The target is the acyl-ACP thioesterase from Turicibacter.

Target sequence: MYQTRGRIRFSEIGEDGRLTLHHLINYFQDCSTFQLEDIGLGTDYFMQQDLAFYILSWQIEINRLPRLGEEIKVGTLIYDCRGMFGYRNYVLFGANDEVLAYANVCGCFLSVKTGSFVKLTIDEIEKYPIEPKWEMTYLPRKIKAPKAEKYMDAIRVSQFQIDTNGHMNNSQYVAIASEYLPAQIQVKQVRVEYKKAAKLGDCLVPTIARQEDIYYVTLCDQELNPYAIVAFQVE

Starting nanobody, numbered sequentially along the chain: DVQLQASGGGSVQAGGSLRLSCVASQNVFGTGSAGWYRQVPGSQRERVALIYYDDTAYAGSVEGRFTISRDNAKNSIYLQMNNLKPEDSAVYYCRAKFGREYWGQGTQVTVSS

Structure prediction before any mutation:
Amino acid sequence: MYQTRGRIRFSEIGEDGRLTLHHLINYFQDCSTFQLEDIGLGTDYFMQQDLAFYILSWQIEINRLPRLGEEIKVGTLIYDCRGMFGYRNYVLFGANDEVLAYANVCGCFLSVKTGSFVKLTIDEIEKYPIEPKWEMTYLPRKIKAPKAEKYMDAIRVSQFQIDTNGHMNNSQYVAIASEYLPAQIQVKQVRVEYKKAAKLGDCLVPTIARQEDIYYVTLCDQELNPYAIVAFQVE
Amino acid sequence: DVQLQASGGGSVQAGGSLRLSCVASQNVFGTGSAGWYRQVPGSQRERVALIYYDDTAYAGSVEGRFTISRDNAKNSIYLQMNNLKPEDSAVYYCRAKFGREYWGQGTQVTVSS
């Protein structure tokens, strides 16, 4: 399992002094970005192959979020490449290899030139280190949200939310969605389904629903078509 | 640890057939990449055939003559080698790539004119 080390920074914590959910995703995405760069399958390789990889879903299980200054390790592994889909796990470790959080990601490969889905050849798949998947309960990537109970005021996508691909960074959807949770709430699971990418100047209309111990925050366009569905399972 | 055991090599005249087998001590062929490689003394080991789920790939020199297959119930992969040529003479190694890379001990194939 590829690993990176870090220490929780002041800029990464929320009001409770713990790592925020969207910065947890940033740690995960950075870990896999570094892995791919280190094995020669990074940005230059993807440009030469006319490839992009788009994350379709997250499932994140949280035992506890680390506090400011805690030493951590982030691990990642690729466990499958089937059809146009790629599958990856992430693990956040504390001291003595305590498992703080773990995740499953599903994404897809696309041609940048055509926008069409790409199935990797066996020769391309051989370049990736395929490893045994992390032991966890695997949920479907698609989220069936109940009917919205509240429609919130639109917010506009700002320049600081845009990443190097010209679209809203995947962690920003969770940052926005987290604003609609009750104060002092303990989140034990986050699920995300990405439907379409938001661009600079797009309006996001948050909708909120609750079913049992799950809060659903769907970020929609002005026609109420979703950009992303975020499900928070709470204590 | 995982052990791979290759077998089925031998001597055959040109145009003949052989079937290689590779048995793993654990299930490493089911979800990982698996394949056959061959090596002539003094040369680099070259890839012959790969299998990943239902997808296969072959070296151009063996395409149409060799067929790789997998039996996950027996933790095994196979190489059916038809219309053998003297150029196919080598030690054949099976490989699994799942978490780490595993190699069989090799089995000698000798094709006489």

Every structure and outcome here is computed rather than measured, so each verdict on binding is a prediction.

Problem: What does A57G do in the nanobody's CDR2?

Solution: The design scores level with the starting sequence, which remains the template, our best so far. Alanine and glycine both only graze target I122. Elsewhere, binder Y52 gains packing against target R82 and binder K97 a salt bridge to target E126, while binder Y53 loses its hold on target D80.

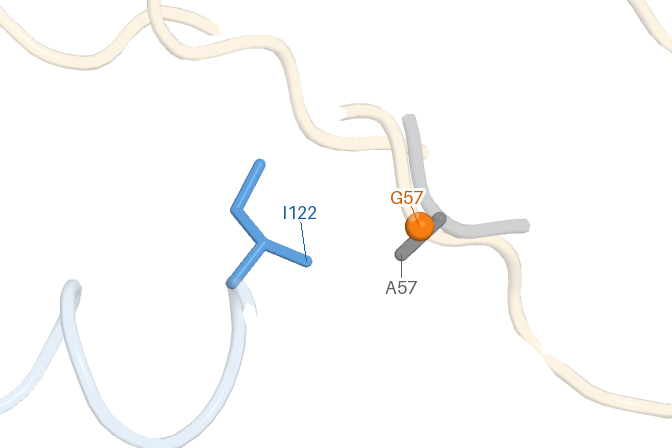
A57G beside target I122, with the old side chain gray, the new one orange and target residues blue. These views use one predicted model apiece and draw its polar contacts as dashes; the text goes by what most predictions agree on, which may be fewer bonds.

Problem: How does Y52K+Y53R, trading CDR2 rings for positive charges, fare?

Solution: It scores far below the template. Binder Y52 hydrogen-bonds to target D80 and the C81 backbone and rests against C81, I122 and I125. Binder Y53 hydrogen-bonds to target D80 and lies against D80 and R82. The variant cannot be placed reliably, and neither mutation can be blamed alone.

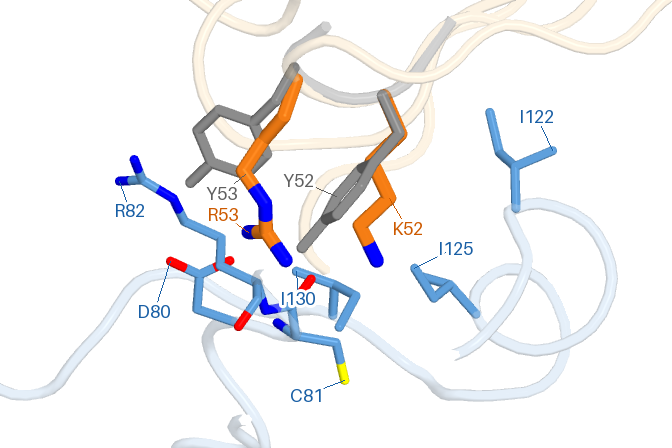
Y52K+Y53R laid onto the template's pose, near target D80, C81, R82, I122 and I125.

Problem: What follows from T56I, a more hydrophobic side chain in CDR2?

Solution: The design roughly ties with the template and is set aside. Threonine skims target I122, whereas isoleucine finds no lasting contact. Binder Y53 also loses its hydrogen bond to target D80, at no evident cost.

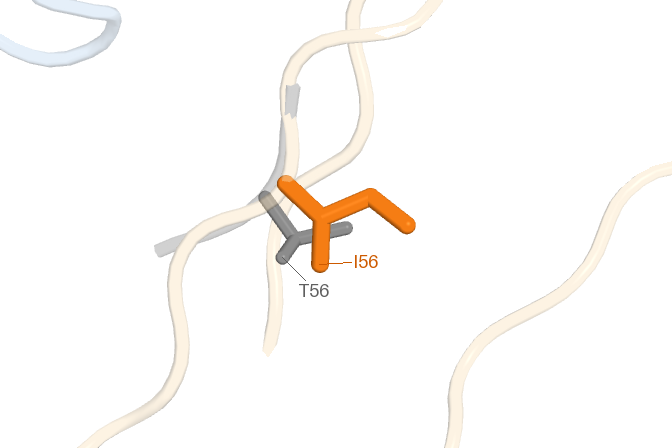
T56I, with no target residue close enough to draw.

Problem: Where does Y52F+G99H, spanning CDR2 and CDR3, land?

Solution: Far below the template, with no dependable pose. Phenylalanine lacks the hydroxyl that tyrosine offers target D80 and C81. Histidine adds bulk where binder G99 makes a backbone hydrogen bond with target I130. Either mutation, or both, could be responsible.

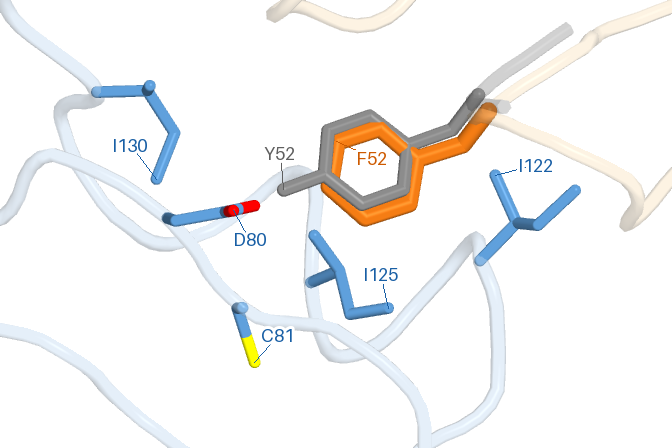
Y52F among target D80, C81, I122, I125 and I130.

Problem: What happens when L50F puts a ring into CDR2?

Solution: By the model, binding becomes much less likely. Leucine nestles against target I122 and E126, but the phenylalanine design has no convincing placement. The larger, stiffer side chain plausibly does not fit.

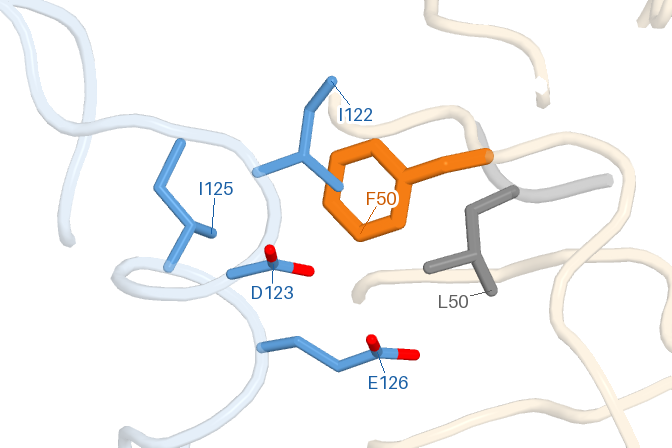
L50F near target I122, D123, I125 and E126.

Problem: Does K97R, which preserves a CDR3 charge, change anything?

Solution: It scores about the same, and the template stays. Lysine hydrogen-bonds to the backbone of target E126. Arginine keeps that bond, reaches the target Y128 backbone and forms a salt bridge with E126, yet these additions bring no predicted advantage.

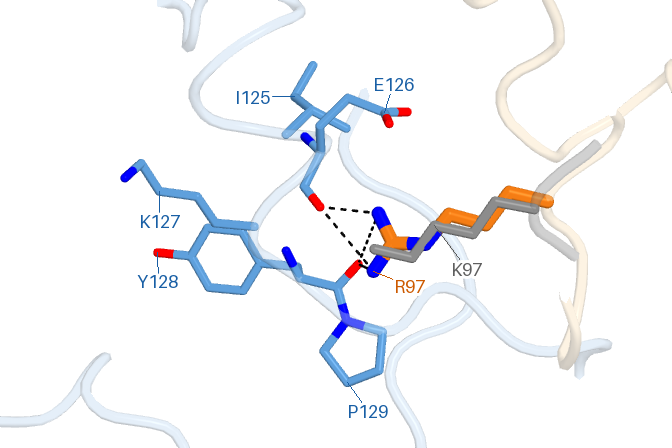
K97R alongside target I125 through P129.

Problem: How does Y53R do by itself?

Solution: It scores above the template and replaces it. Tyrosine's hydrogen bond and packing with target D80 give way to a salt bridge. That pairing apparently outweighs both the like charge of target R82, which arginine still leans on, and binder Y52's lost packing with target I122. The earlier collapse now points toward Y52K.

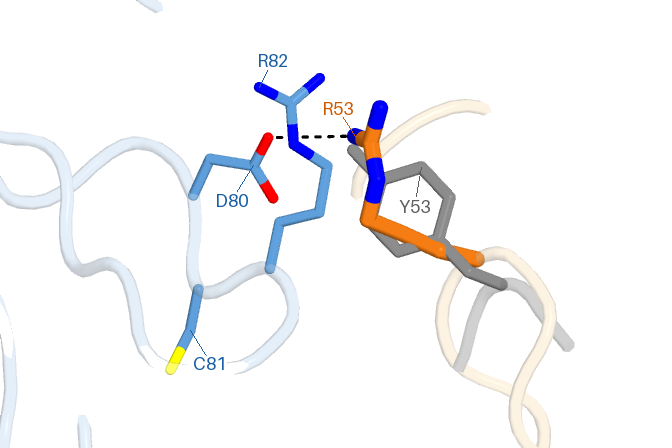
Y53R with target D80, C81 and R82.

Problem: With R53 in place, what comes of the small, polar substitution Y52S?

Solution: The design falls far below the template and cannot be positioned with confidence. Serine keeps a hydroxyl but is probably too short to reproduce tyrosine's bonds to target D80 and C81 or its packing on C81 and I125.

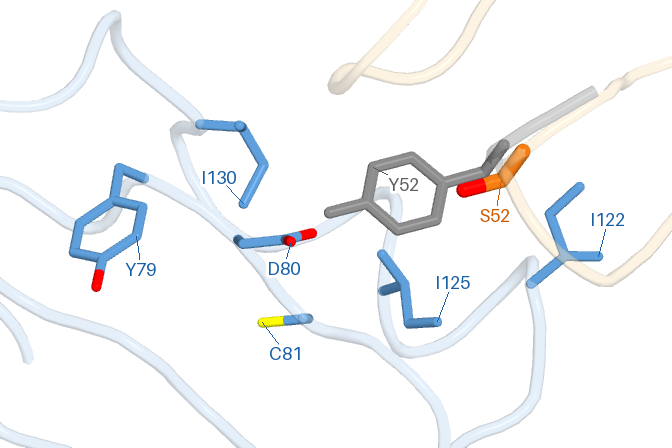
Y52S near target D80, C81, I122 and I125.

Problem: And the branched, nonpolar alternative, Y52V?

Solution: It scores below the template. Valine merely brushes target I122 and I125 and forfeits the hydrogen bonds to D80 and C81. Together with serine, it suggests that this position needs both reach and a polar tip.

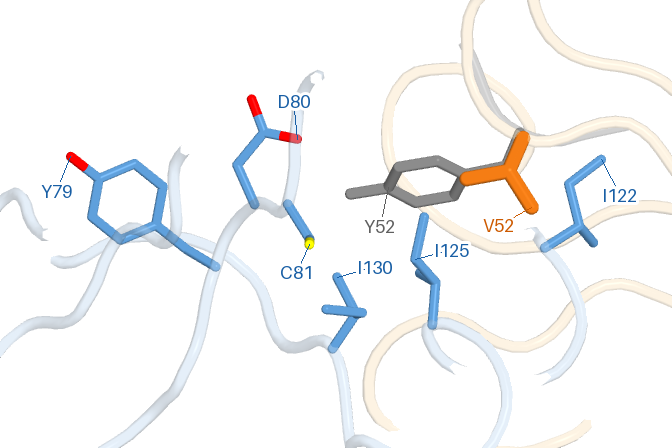
Y52V near target D80, C81, I122 and I125.

Problem: What does T56I do now that the template carries R53?

Solution: Again it makes no appreciable difference, and threonine stays. The faint touch on target I122 disappears, while binder Y52 regains packing there.

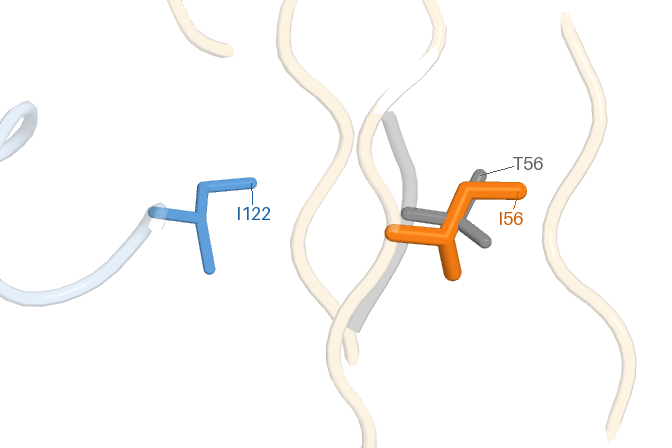
T56I beside target I122.

Problem: How does the model judge R53V?

Solution: This design is less likely to bind, by the model. Valine still rests on target R82 and removes the clash of like charges, but it loses the salt bridge to D80. The attraction seems to matter more than the repulsion.

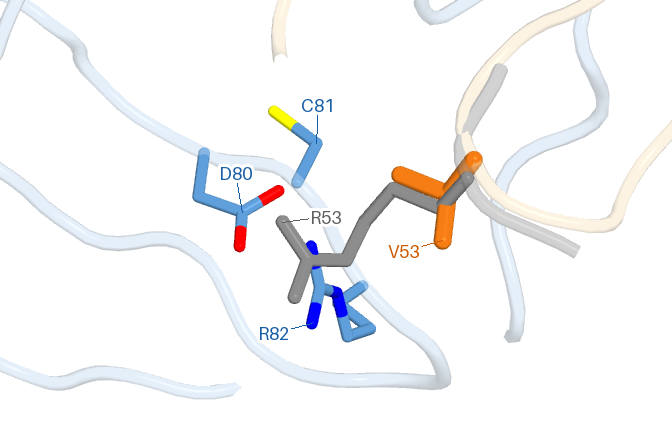
R53V with target D80, C81 and R82.

Problem: What about a neutral amide there, R53N?

Solution: It scores on a par with the template, which keeps arginine. Asparagine hydrogen-bonds to target D80 and the C81 backbone while staying against R82. These bonds, with no like charge to overcome, may compensate for the missing salt bridge.

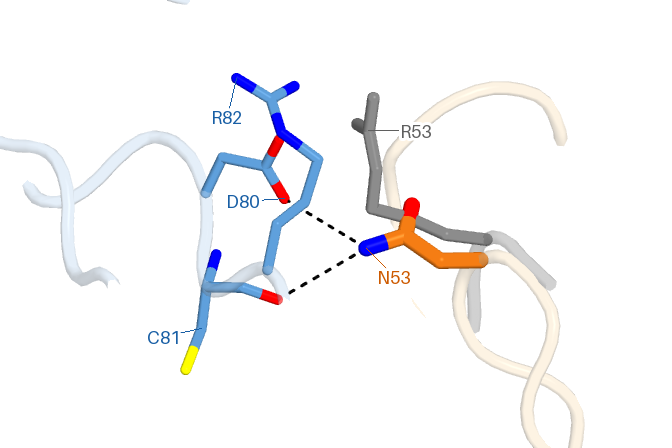
R53N with target D80, C81 and R82.

Problem: What is the effect of T31E, which adds a negative charge to CDR1?

Solution: The design scores above the template and takes its place. Both side chains only graze target I130. Binder Y52 gains packing on target I122 as binder D55 loses it, but the contacts do not clearly explain the improvement.

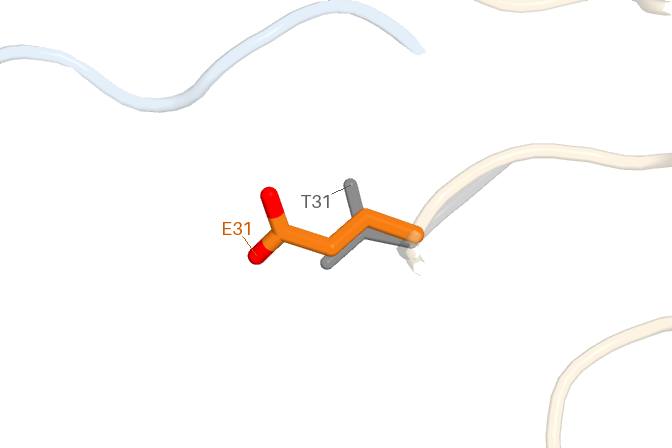
T31E, with no target residue near enough to show.

Problem: How does the CDR2 pair D55M+A57G compare?

Solution: It is more likely to bind, by the model, and both mutations carry forward. Aspartate's salt bridge with target K119 is exchanged for methionine packing across T121, I122 and I125, a largely nonpolar patch suited to a flexible, greasy chain. Binder position 57 still just skims target I122. Methionine is a tempting explanation, since A57G was neutral earlier, but D55M is not tested alone.

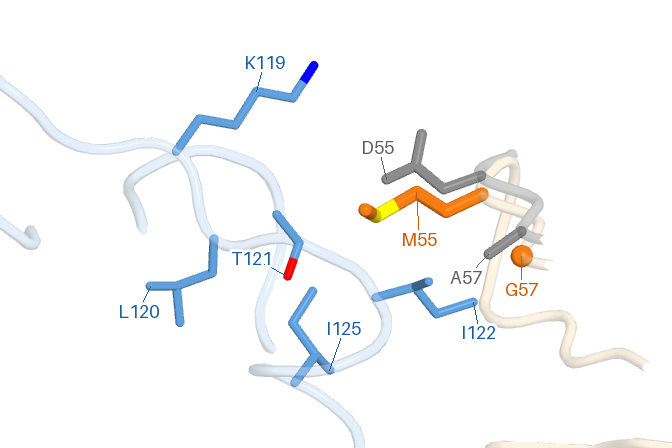
D55M+A57G near target K119, T121, I122 and I125.

Problem: What results from S33T+R100G, in CDR1 and CDR3?

Solution: The design scores above the template and succeeds it. Serine's hydrogen bond to target E126 becomes threonine packing, and binder K97 loses a salt bridge to that glutamate. Neither residue at binder position 100 holds a steady contact. These changes leave the gain unexplained, and neither mutation can claim it alone.

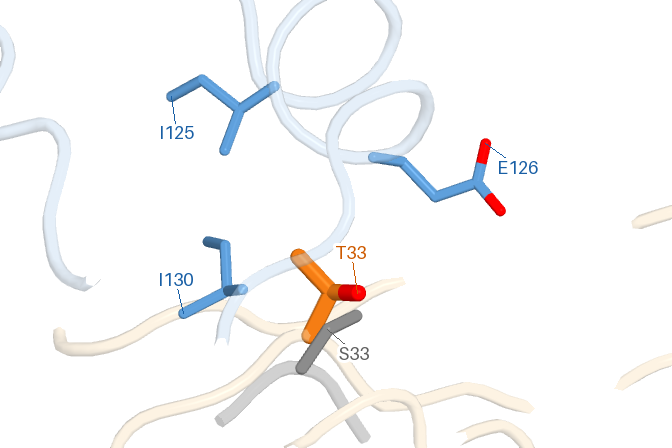
S33T near target I125, E126 and I130.

Problem: Where does R53N stand against this template?

Solution: It scores below, so arginine stays. In place of the salt bridge, asparagine hydrogen-bonds to target D80, this time without the C81 bond or R82 packing. Binder L50 gains packing on target D123, apparently too little to compensate. A mutation's effect can depend on the sequence around it.

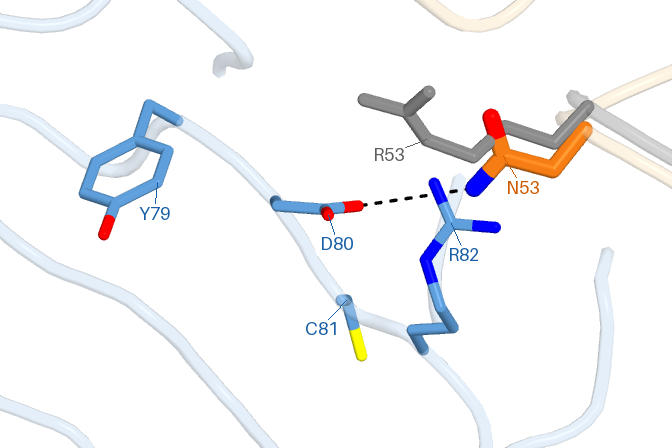
R53N beside target Y79, D80, C81 and R82.

Problem: What does M55T, a shorter and more polar side chain, do?

Solution: It makes binding less likely, by the model. Threonine keeps contact with target I122 but loses T121 and I125, suggesting that methionine's length helps it cover this patch.

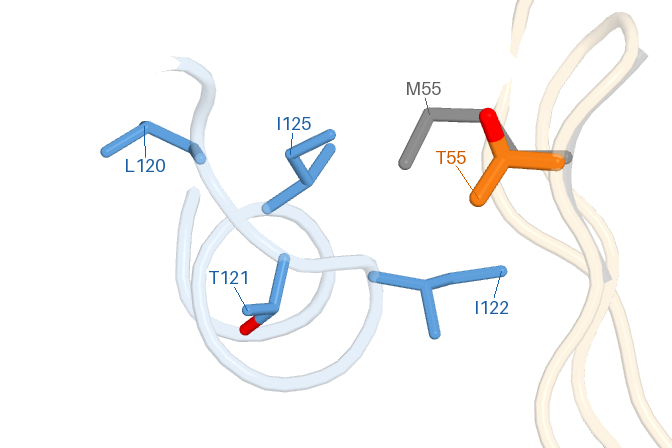
M55T near target L120, T121, I122 and I125.

The best design overall carries T31E+S33T+Y53R+D55M+A57G+R100G. It scores far above the start, and its interface is confidently predicted.

Final sequence: DVQLQASGGGSVQAGGSLRLSCVASQNVFGEGTAGWYRQVPGSQRERVALIYRDMTGYAGSVEGRFTISRDNAKNSIYLQMNNLKPEDSAVYYCRAKFGGEYWGQGTQVTVSS

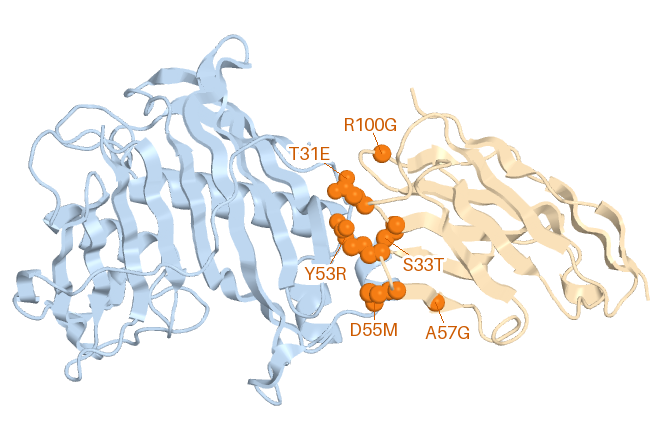
The final complex, with the target pale blue, the binder pale orange and side chains that differ from the start as orange spheres.

What, then, does this target want? Around target D80, C81 and R82, the predictions favor tyrosine at binder position 52, combining hydrogen bonds with packing on nearby I122 and I125, and arginine at 53, paired with D80. Over target T121, I122 and I125, they favor a long nonpolar side chain at binder position 55, with leucine at 50 alongside.

The favored design also meets the target helix's acidic residues with positive charges: framework R47 pairs with target D123, and CDR3 R95 with target E126, though neither is varied here. Binder T33 rests on target E126, and either lysine or arginine at 97 can bond to its backbone. Binder F98 covers target I130, E131 and P132, while binder G99 pairs with the I130 backbone.

The predictions argue against shrinking binder position 52, putting a bulky ring at 50, giving up the D80 salt bridge at 53, shortening 55 to threonine, or combining Y52F+G99H.